Edits to a Minibinder Against a Bacterial Hemerythrin HHE Domain Protein

The surface covered by the binder lies on a bacterial hemerythrin HHE cation-binding domain protein. It combines the first residues of the chain, helical segments soon after them, the loop that follows and part of a later helix. Nonpolar side chains are interspersed there with many basic ones and a few acidic ones. The binder was a 92-residue minibinder built largely of β-strands. Both the structures and the effects on binding described here were computed from models, and no experiment has yet tested them.

Target sequence: MKRHPSLVELSKEHHDGLILAQILKKDAPAYRDLPSDREGKRKYALQFYREDLVKHFYKEEKILLPFCSGISPELDKLFQRMLEEHKRLEKLFDKLKNESDYENAMHEIGKLLDDHIRMEERELFESVQKHLDEEKLSLLSQKLKG

Starting binder sequence: QKEERTKRLKVNDDGIPVEVELEIEDGEIEVEVEVDDKEFEAEVPLNSKKPVRADDDDDDDDYEVSFFLSKDGRYLLILRSGYATVVIVNIQ

Here is the predicted structure of the unmutated complex.
Amino acid sequence: MKRHPSLVELSKEHHDGLILAQILKKDAPAYRDLPSDREGKRKYALQFYREDLVKHFYKEEKILLPFCSGISPELDKLFQRMLEEHKRLEKLFDKLKNESDYENAMHEIGKLLDDHIRMEERELFESVQKHLDEEKLSLLSQKLKG
Amino acid sequence: QKEERTKRLKVNDDGIPVEVELEIEDGEIEVEVEVDDKEFEAEVPLNSKKPVRADDDDDDDDYEVSFFLSKDGRYLLILRSGYATVVIVNIQ
Repeated sequence: MKRHPSLVELSKEHHDGLILAQILKKDAPAYRDLPSDREGKRKYALQFYREDLVKHFYKEEKILLPFCSGISPELDKLFQRMLEEHKRLEKLFDKLKNESDYENAMHEIGKLLDDHIRMEERELFESVQKHLDEEKLSLLSQKLKG
Repeated sequence: QKEERTKRLKVNDDGIPVEVELEIEDGEIEVEVEVDDKEFEAEVPLNSKKPVRADDDDDDDDYEVSFFLSKDGRYLLILRSGYATVVIVNIQ
């Protein structure tokens, strides 16, 4: 199955999110060219959140979700799960930023971000492509670019 | 004398089957990954300090695949954004 062009940019943005998720997981191997110490991982994660993830969530919450709302009960449920997981991630990143004992929050981000991106790629984006015809997907593409 | 190692594995990444074939020869890892009936290939130098990317030819393609080698050389992380596939392979 090919990702519809309207969703390709959001899907490509998941690449770096998946990388972050792997390095934040408990017992992650140390990878070359990626932070491996606790504070390095924290700084990397907070920078990624601030510079990339907030904008990614904005597109999903304020463009994709309203565009798709009400088309299907199945799709509406997936967007509700997306919103709940976004809220959970935002709270965890706040803990990572503000708490001195942040290691558990770091590992929780690793697991939740991985599960969240998998849900979006395998369930949410698939359901969007299933329920919207080409005319609507073309309009969506213009709104996400614009 | 050349040392050649070949490893084949089938992994289930949370319901998605992934097939990986590795051949280590002459200081490089030759990697083939098959997922969702698509194949990706890369050569990863064993002394590589940076990730290797197997990009597609088309901006419409949602399949990015990256290969990260662990600092101790024991693990290869294989990561694809399209359909969110992650596989970690022990290469020793």

On the target, the helical part of the site included V8, S11, K12, H15, L18, I19, Q22, I117, R118, E121 and R122, and the loops contributed M1 to R3 and P29 to S36. In the starting model, the binder's D13 formed salt bridges with R118 and R122, its strand 5 ran beside the loop at R32, and L77 and L79 on strand 6 covered Q22, Y31, H15, L18 and I19. This design was the first template. Every edited position below belongs to the binder.

The first design carried two edits, F to L at position 68 and A to F at position 84. In the template, F68 on strand 5 lay against the target's I19, Y31 and L34. A84 on strand 7 sat against L18, I117, R118 and E121, and its backbone hydrogen-bonded to R122. Predicted binding was much weaker, and the template was kept. L68 made only slight contact with Y31 and L34, while F84 reached H14 but lost R118 and the bond to R122. Side-chain size probably mattered, though the two edits cannot be separated.

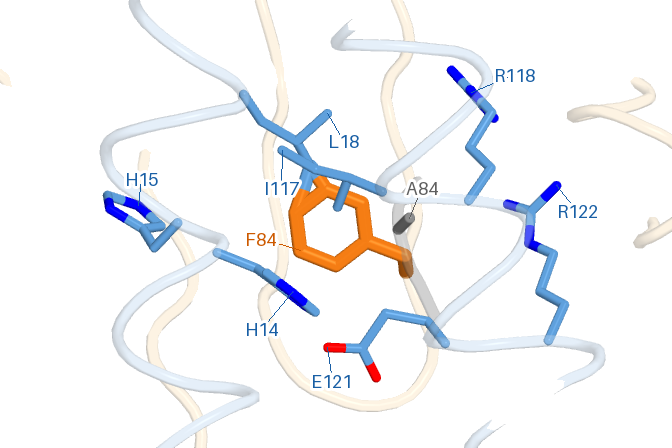
Close-up of A to F at position 84, with the old side chain in gray, the new one in orange and the target's residues, including L18, I117, E121 and R122, in blue. The close-ups each come from a single predicted structure, whose polar contacts are dashed; only those that persist from model to model count as bonds in the text.

The next design combined I to M at position 16, L to F at position 46, E to I at position 64 and Y to W at position 75. I16 had rested on the target's R122, L46 had bonded to R32 through its backbone, E64 had grazed H15, and Y75 had covered P29. The modelled interface was about as good as before, so the template stayed. I64 now lay against K12 and H15, M16 touched R122 only lightly, and the contacts of positions 46 and 75 persisted. Gains and losses may have offset each other.

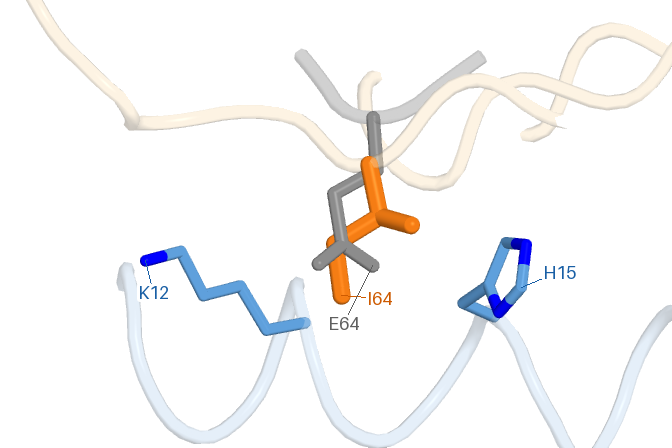
Close-up of E to I at position 64, beside the target's K12 and H15.

Two neighboring strands were edited next, with L to M at position 69 and L to F at position 77. L69 had paired with the target's R32 through its backbone and covered it with its side chain; L77 had packed against Q22 and Y31. The design was predicted to bind far more weakly and was set aside. The model gave no reliable placement for either new side chain, so the contacts do not explain the drop.

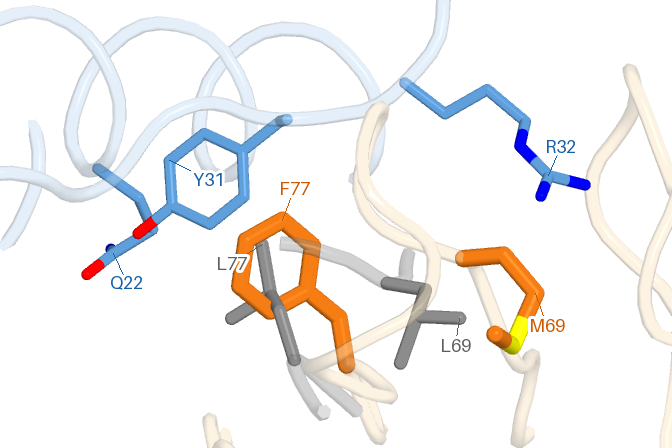
Close-up of L to M at position 69 and L to F at position 77, with the target's Q22, Y31 and R32.

Another design brought E to T at position 41, D to E at position 57, K to E at position 71 and L to T at position 79. The first two positions had no steady contact with the target. K71 had paired with A30 through its backbone, lain against A30, Y31 and R32, and hydrogen-bonded to S36; L79 had covered H15, L18 and I19. Predicted binding hardly changed, and the template remained. E71 kept the A30 pairing but lost Y31 and S36. T79 gave up L18 but gained hydrogen bonds to H15, which may have compensated.

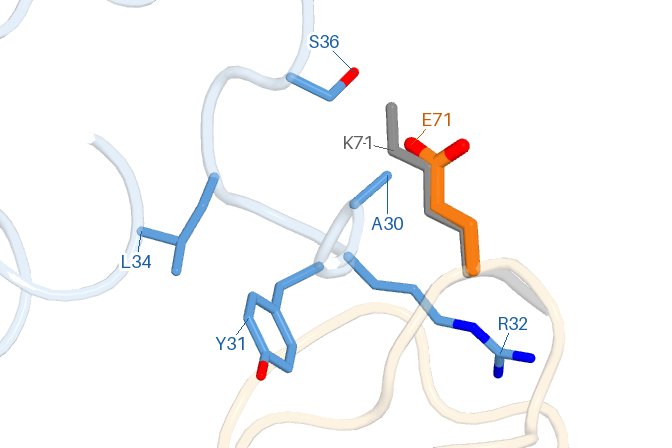
Close-up of K to E at position 71, with the target's A30, Y31, R32 and S36.

Position 71 was edited again, K to S, together with K to L at position 49, D to T at position 61 and Y to M at position 83. K49 had brushed R32 and D33, and D61 had brushed K2. Y83 had lain against M1, R3 and E126, hydrogen-bonded to E126, and bonded to E121 and R122 through its backbone. The computed result was level with the template, which was retained. S71 held on to A30 alone, and M83 kept only the backbone bond to R122. Continued backbone bonding at both positions may have cushioned the lost side-chain contacts.

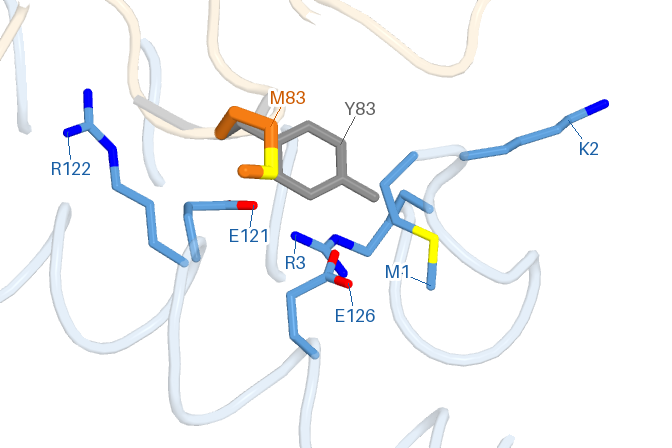
Close-up of Y to M at position 83, with the target's M1, R3, E121, R122 and E126.

The following design joined I to R at position 16, D to F at position 62, L to F at position 77 and A to I at position 84. I16 had packed on R122, D62 had grazed V8, L77 had covered Q22 and Y31, and A84 had nestled among L18, I117, R118 and E121. The modelled interface deteriorated badly, leaving the template in place. None of the new side chains was placed with confidence. R16 would have put a positive charge near the target's R122, a plausible but unproven contributor.

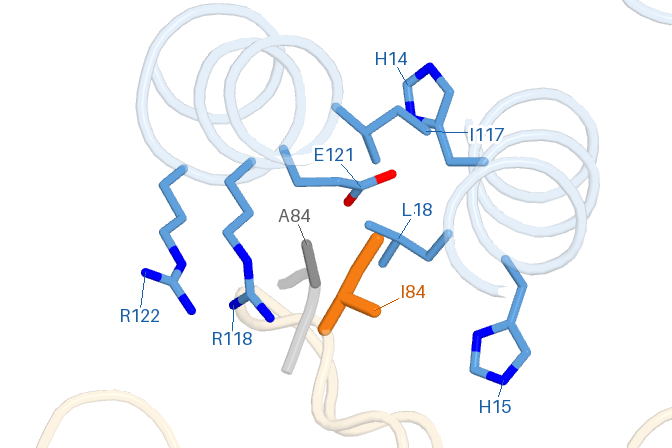
Close-up of A to I at position 84, with the target's L18, I117, R118, E121 and R122.

Four more edits came together: D to L at position 14, D to E at position 61, E to D at position 64 and L to H at position 77. D14 had bonded to R122 through its backbone, D61 and E64 had only brushed K2 and H15, and L77 had packed on Q22 and Y31. Predicted binding fell sharply, and the edits were not carried forward. With no dependable pose for the new residues, a cause could not be assigned; histidine is, however, more polar than the leucine it replaced.

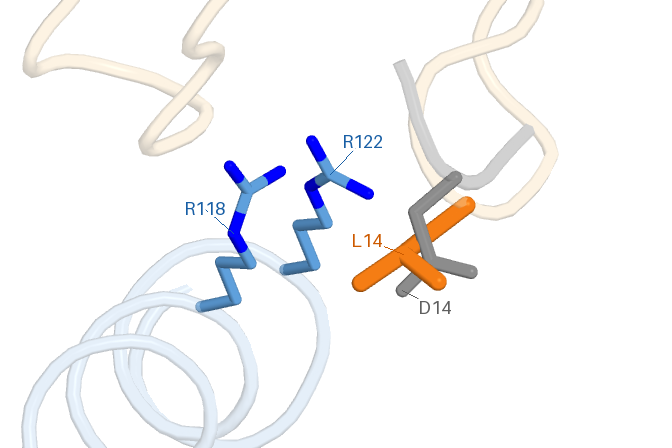
Close-up of D to L at position 14, with the target's R118 and R122.

A smaller set followed, R to K at position 80 and T to F at position 85. Both residues had been peripheral, R80 touching L18 lightly and T85 doing the same with R122. The design scarcely differed from the template in predicted binding, and the template was kept. K80 added a faint contact with H15, and F85 still only brushed R122. Such marginal contacts probably left little to gain or lose.

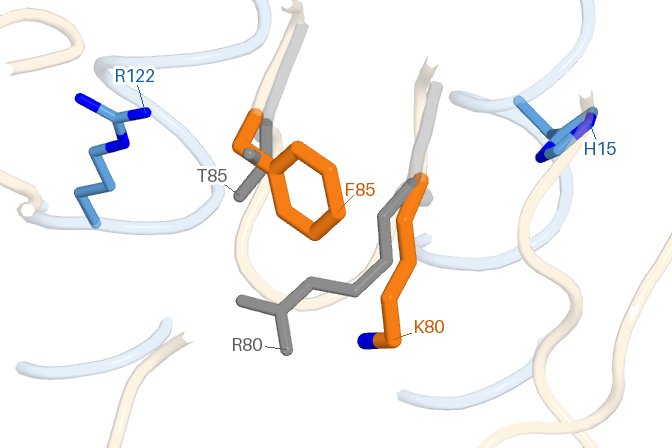
Close-up of R to K at position 80 and T to F at position 85, with the target's H15 and R122.

Next came N to I at position 47 and L to K at position 77. N47 had skimmed R32, whereas L77 had packed on Q22 and Y31. Binding was predicted to be strongly impaired, so the template did not change. Neither new residue had a trustworthy position in the model. Placing a charged lysine where a nonpolar leucine had been may have contributed.

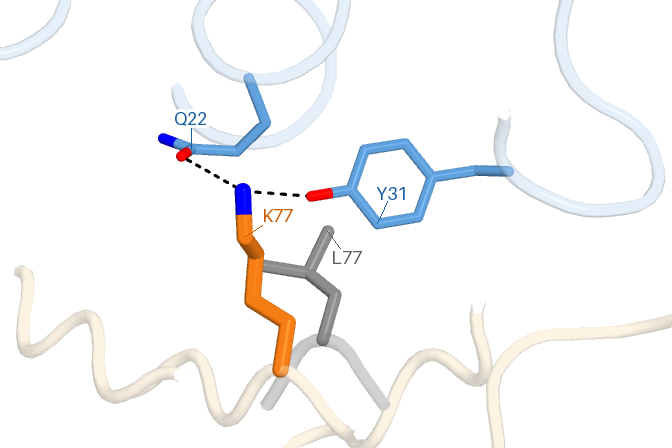
Close-up of L to K at position 77, with the target's Q22 and Y31.

One design introduced tryptophan twice, F to W at position 68 and L to W at position 77, alongside K to I at position 71 and G to Q at position 73. F68 had covered I19, Y31 and L34; L77 had covered Q22 and Y31; K71 had held A30, Y31, R32 and S36; and G73 had grazed R32. The modelled interface was worse, and the template stood. W77 gained A30, but W68 lost I19 and L34, and I71 barely reached R32. Losing the polar and backbone contacts at position 71 may have outweighed the added aromatic surface.

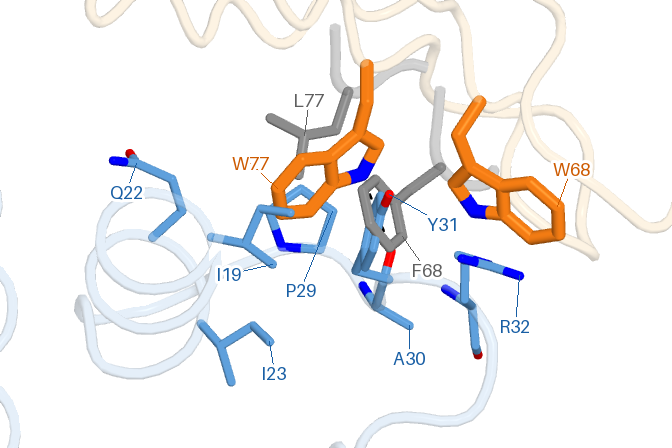
Close-up of F to W at position 68 and L to W at position 77, with the target's I19, Q22, A30, Y31 and R32.

Two acidic or basic residues were then edited, K to E at position 49 and E to L at position 64. K49 had touched R32 and D33 lightly, and E64 had brushed H15. Predicted binding was stronger, and this design became the new template. L64 lay against K12 and H15, E49 kept its light contacts, and the neighboring K50 formed a salt bridge with D33. Added nonpolar cover from L64 may have helped, but I64 had made similar contacts without a gain, so the credit stays shared.

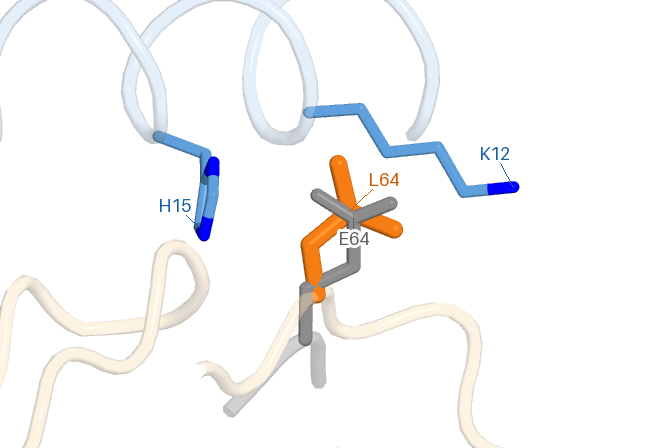
Close-up of E to L at position 64, with the target's K12 and H15.

On this template, Y to K at position 63, S to P at position 70, L to G at position 77 and S to R at position 81 were combined. Y63 had hydrogen-bonded to the backbone of M1, S70 had lain on Y31 and bonded to R32 through its backbone, L77 had packed on Q22 and Y31, and S81 had rested on H15. The design was predicted to be far inferior, and the template was unchanged. The model supplied no firm contacts for the new residues. Glycine lacks leucine's nonpolar side chain, one possible cause among several.

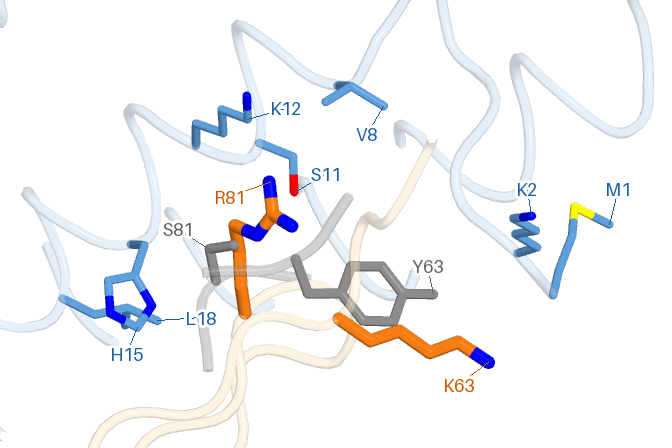
Close-up of Y to K at position 63 and S to R at position 81, with the target's M1, K2, S11, K12 and H15.

Two modest edits followed, D to E at position 36 and G to S at position 82. D36 had barely met M1, and G82 had only skimmed S11 and E121. No clear change in binding was predicted, and the template stayed. E36 lost its faint contact, while S82 added an equally faint one with R3. Both edits were small and at lightly used positions, which fits the result.

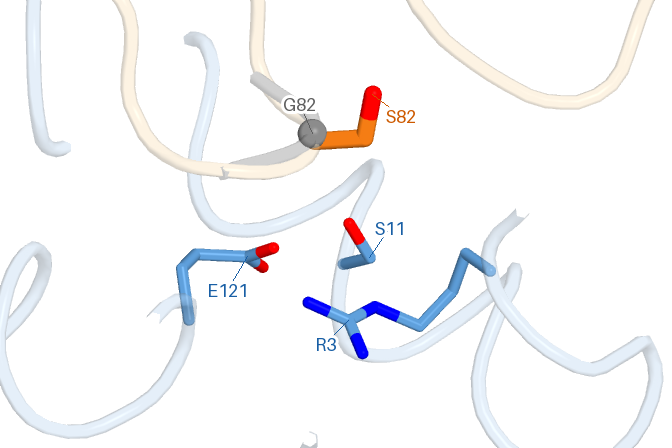
Close-up of G to S at position 82, with the target's R3, S11 and E121.

A further design held D to W at position 36, L to M at position 64, Y to I at position 83 and A to K at position 84. D36 had grazed M1, L64 had covered K12 and H15, Y83 had gripped the M1 to R3 stretch and E126, and A84 had packed against L18, I117, R118 and E121. Predicted binding collapsed relative to the template, which was kept. No new contact could be read with confidence. K84 would have brought positive charge close to R118 and R122, a possible part of the problem.

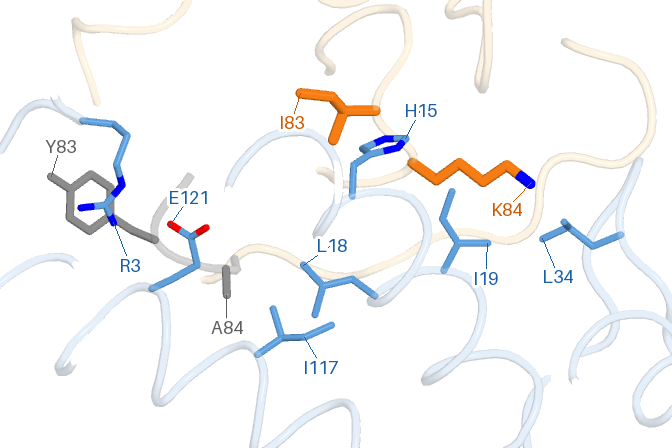
Close-up of Y to I at position 83 and A to K at position 84, the variant laid onto the earlier design's pose, with the target's R3, L18, I117 and E121.

Four edits were next made at once: D to E at position 61, F to I at position 68, K to Q at position 71 and R to G at position 80. D61 had no steady contact in this template, F68 lay on I19 and L34, K71 held A30, Y31, R32 and S36, and R80 only brushed L18. The design was predicted to improve binding and became the template. E61 bonded to K12 through its backbone, I68 covered I19, Y31 and L34, and Q71 exchanged S36 for the backbone of Y31. Retained nonpolar and polar contacts may have helped, but no single edit was isolated.

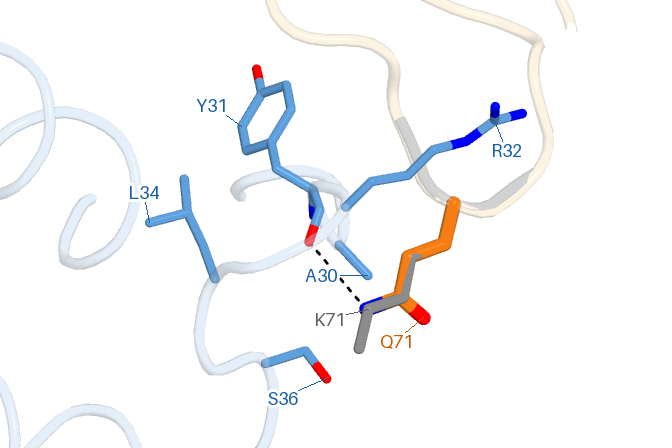
Close-up of K to Q at position 71, with the target's A30, Y31, R32 and S36.

Finally, I to L at position 16 was paired with S to Q at position 81. I16 had lain against R122, and S81 against H15. The predicted interface was weaker, so neither edit was kept. L16 still covered R122, but Q81 shifted to S11 and K12, and nearby L64 and S66 lost contacts with K12 and H15. The larger glutamine may have disturbed that packing.

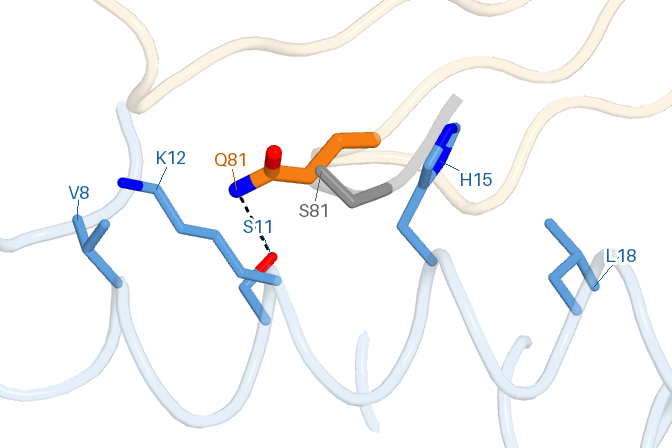
Close-up of S to Q at position 81, with the target's S11, K12 and H15.

The best design overall was therefore the one that brought in E61, I68, Q71 and G80 on top of E49 and L64. Its predicted binding was far stronger than that of the starting design.

Final binder sequence: QKEERTKRLKVNDDGIPVEVELEIEDGEIEVEVEVDDKEFEAEVPLNSEKPVRADDDDDDEDYLVSFILSQDGRYLLILGSGYATVVIVNIQ

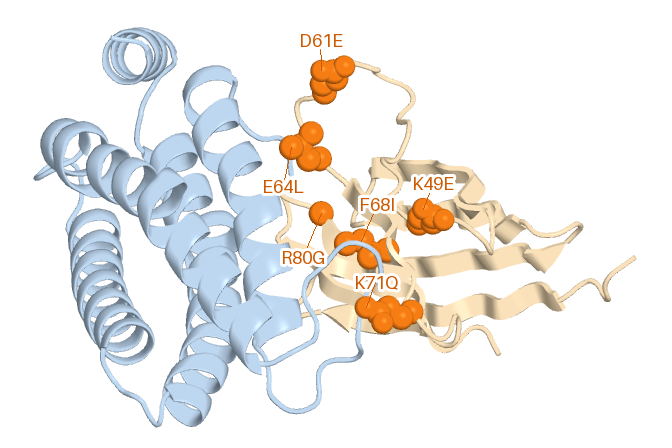
The whole final complex, with the target in pale blue, the binder in pale orange and the side chains that differ from the start as orange spheres.

The predictions favored a binder that matched this target's mixed surface. Position 77 called for leucine against Q22 and Y31: every design that replaced it, whether with an aromatic, polar, charged or absent side chain, fared worse, although always with other edits present. Position 84 favored small alanine beside I117, R118 and E121, since designs with F, I or K there all did much worse. Position 68 suited a nonpolar side chain facing I19, Y31 and L34; isoleucine appeared in an improved design, leucine and tryptophan in weaker ones. At position 64, leucine over K12 and H15 accompanied a gain, while isoleucine was neutral.

Position 71 tolerated E and S and did well with Q, all of which kept the backbone pairing with A30; isoleucine, which lost it, came in a weaker design. Small serine at position 81 looked safer than Q or R. D13, never edited, offered acidic partners to R118 and R122, and placing new positive charge near them seemed unwise. Peripheral positions such as 80, 82 and 85 accepted change with little predicted cost. Because most edits came in groups, these preferences are best treated as starting points for single-edit tests.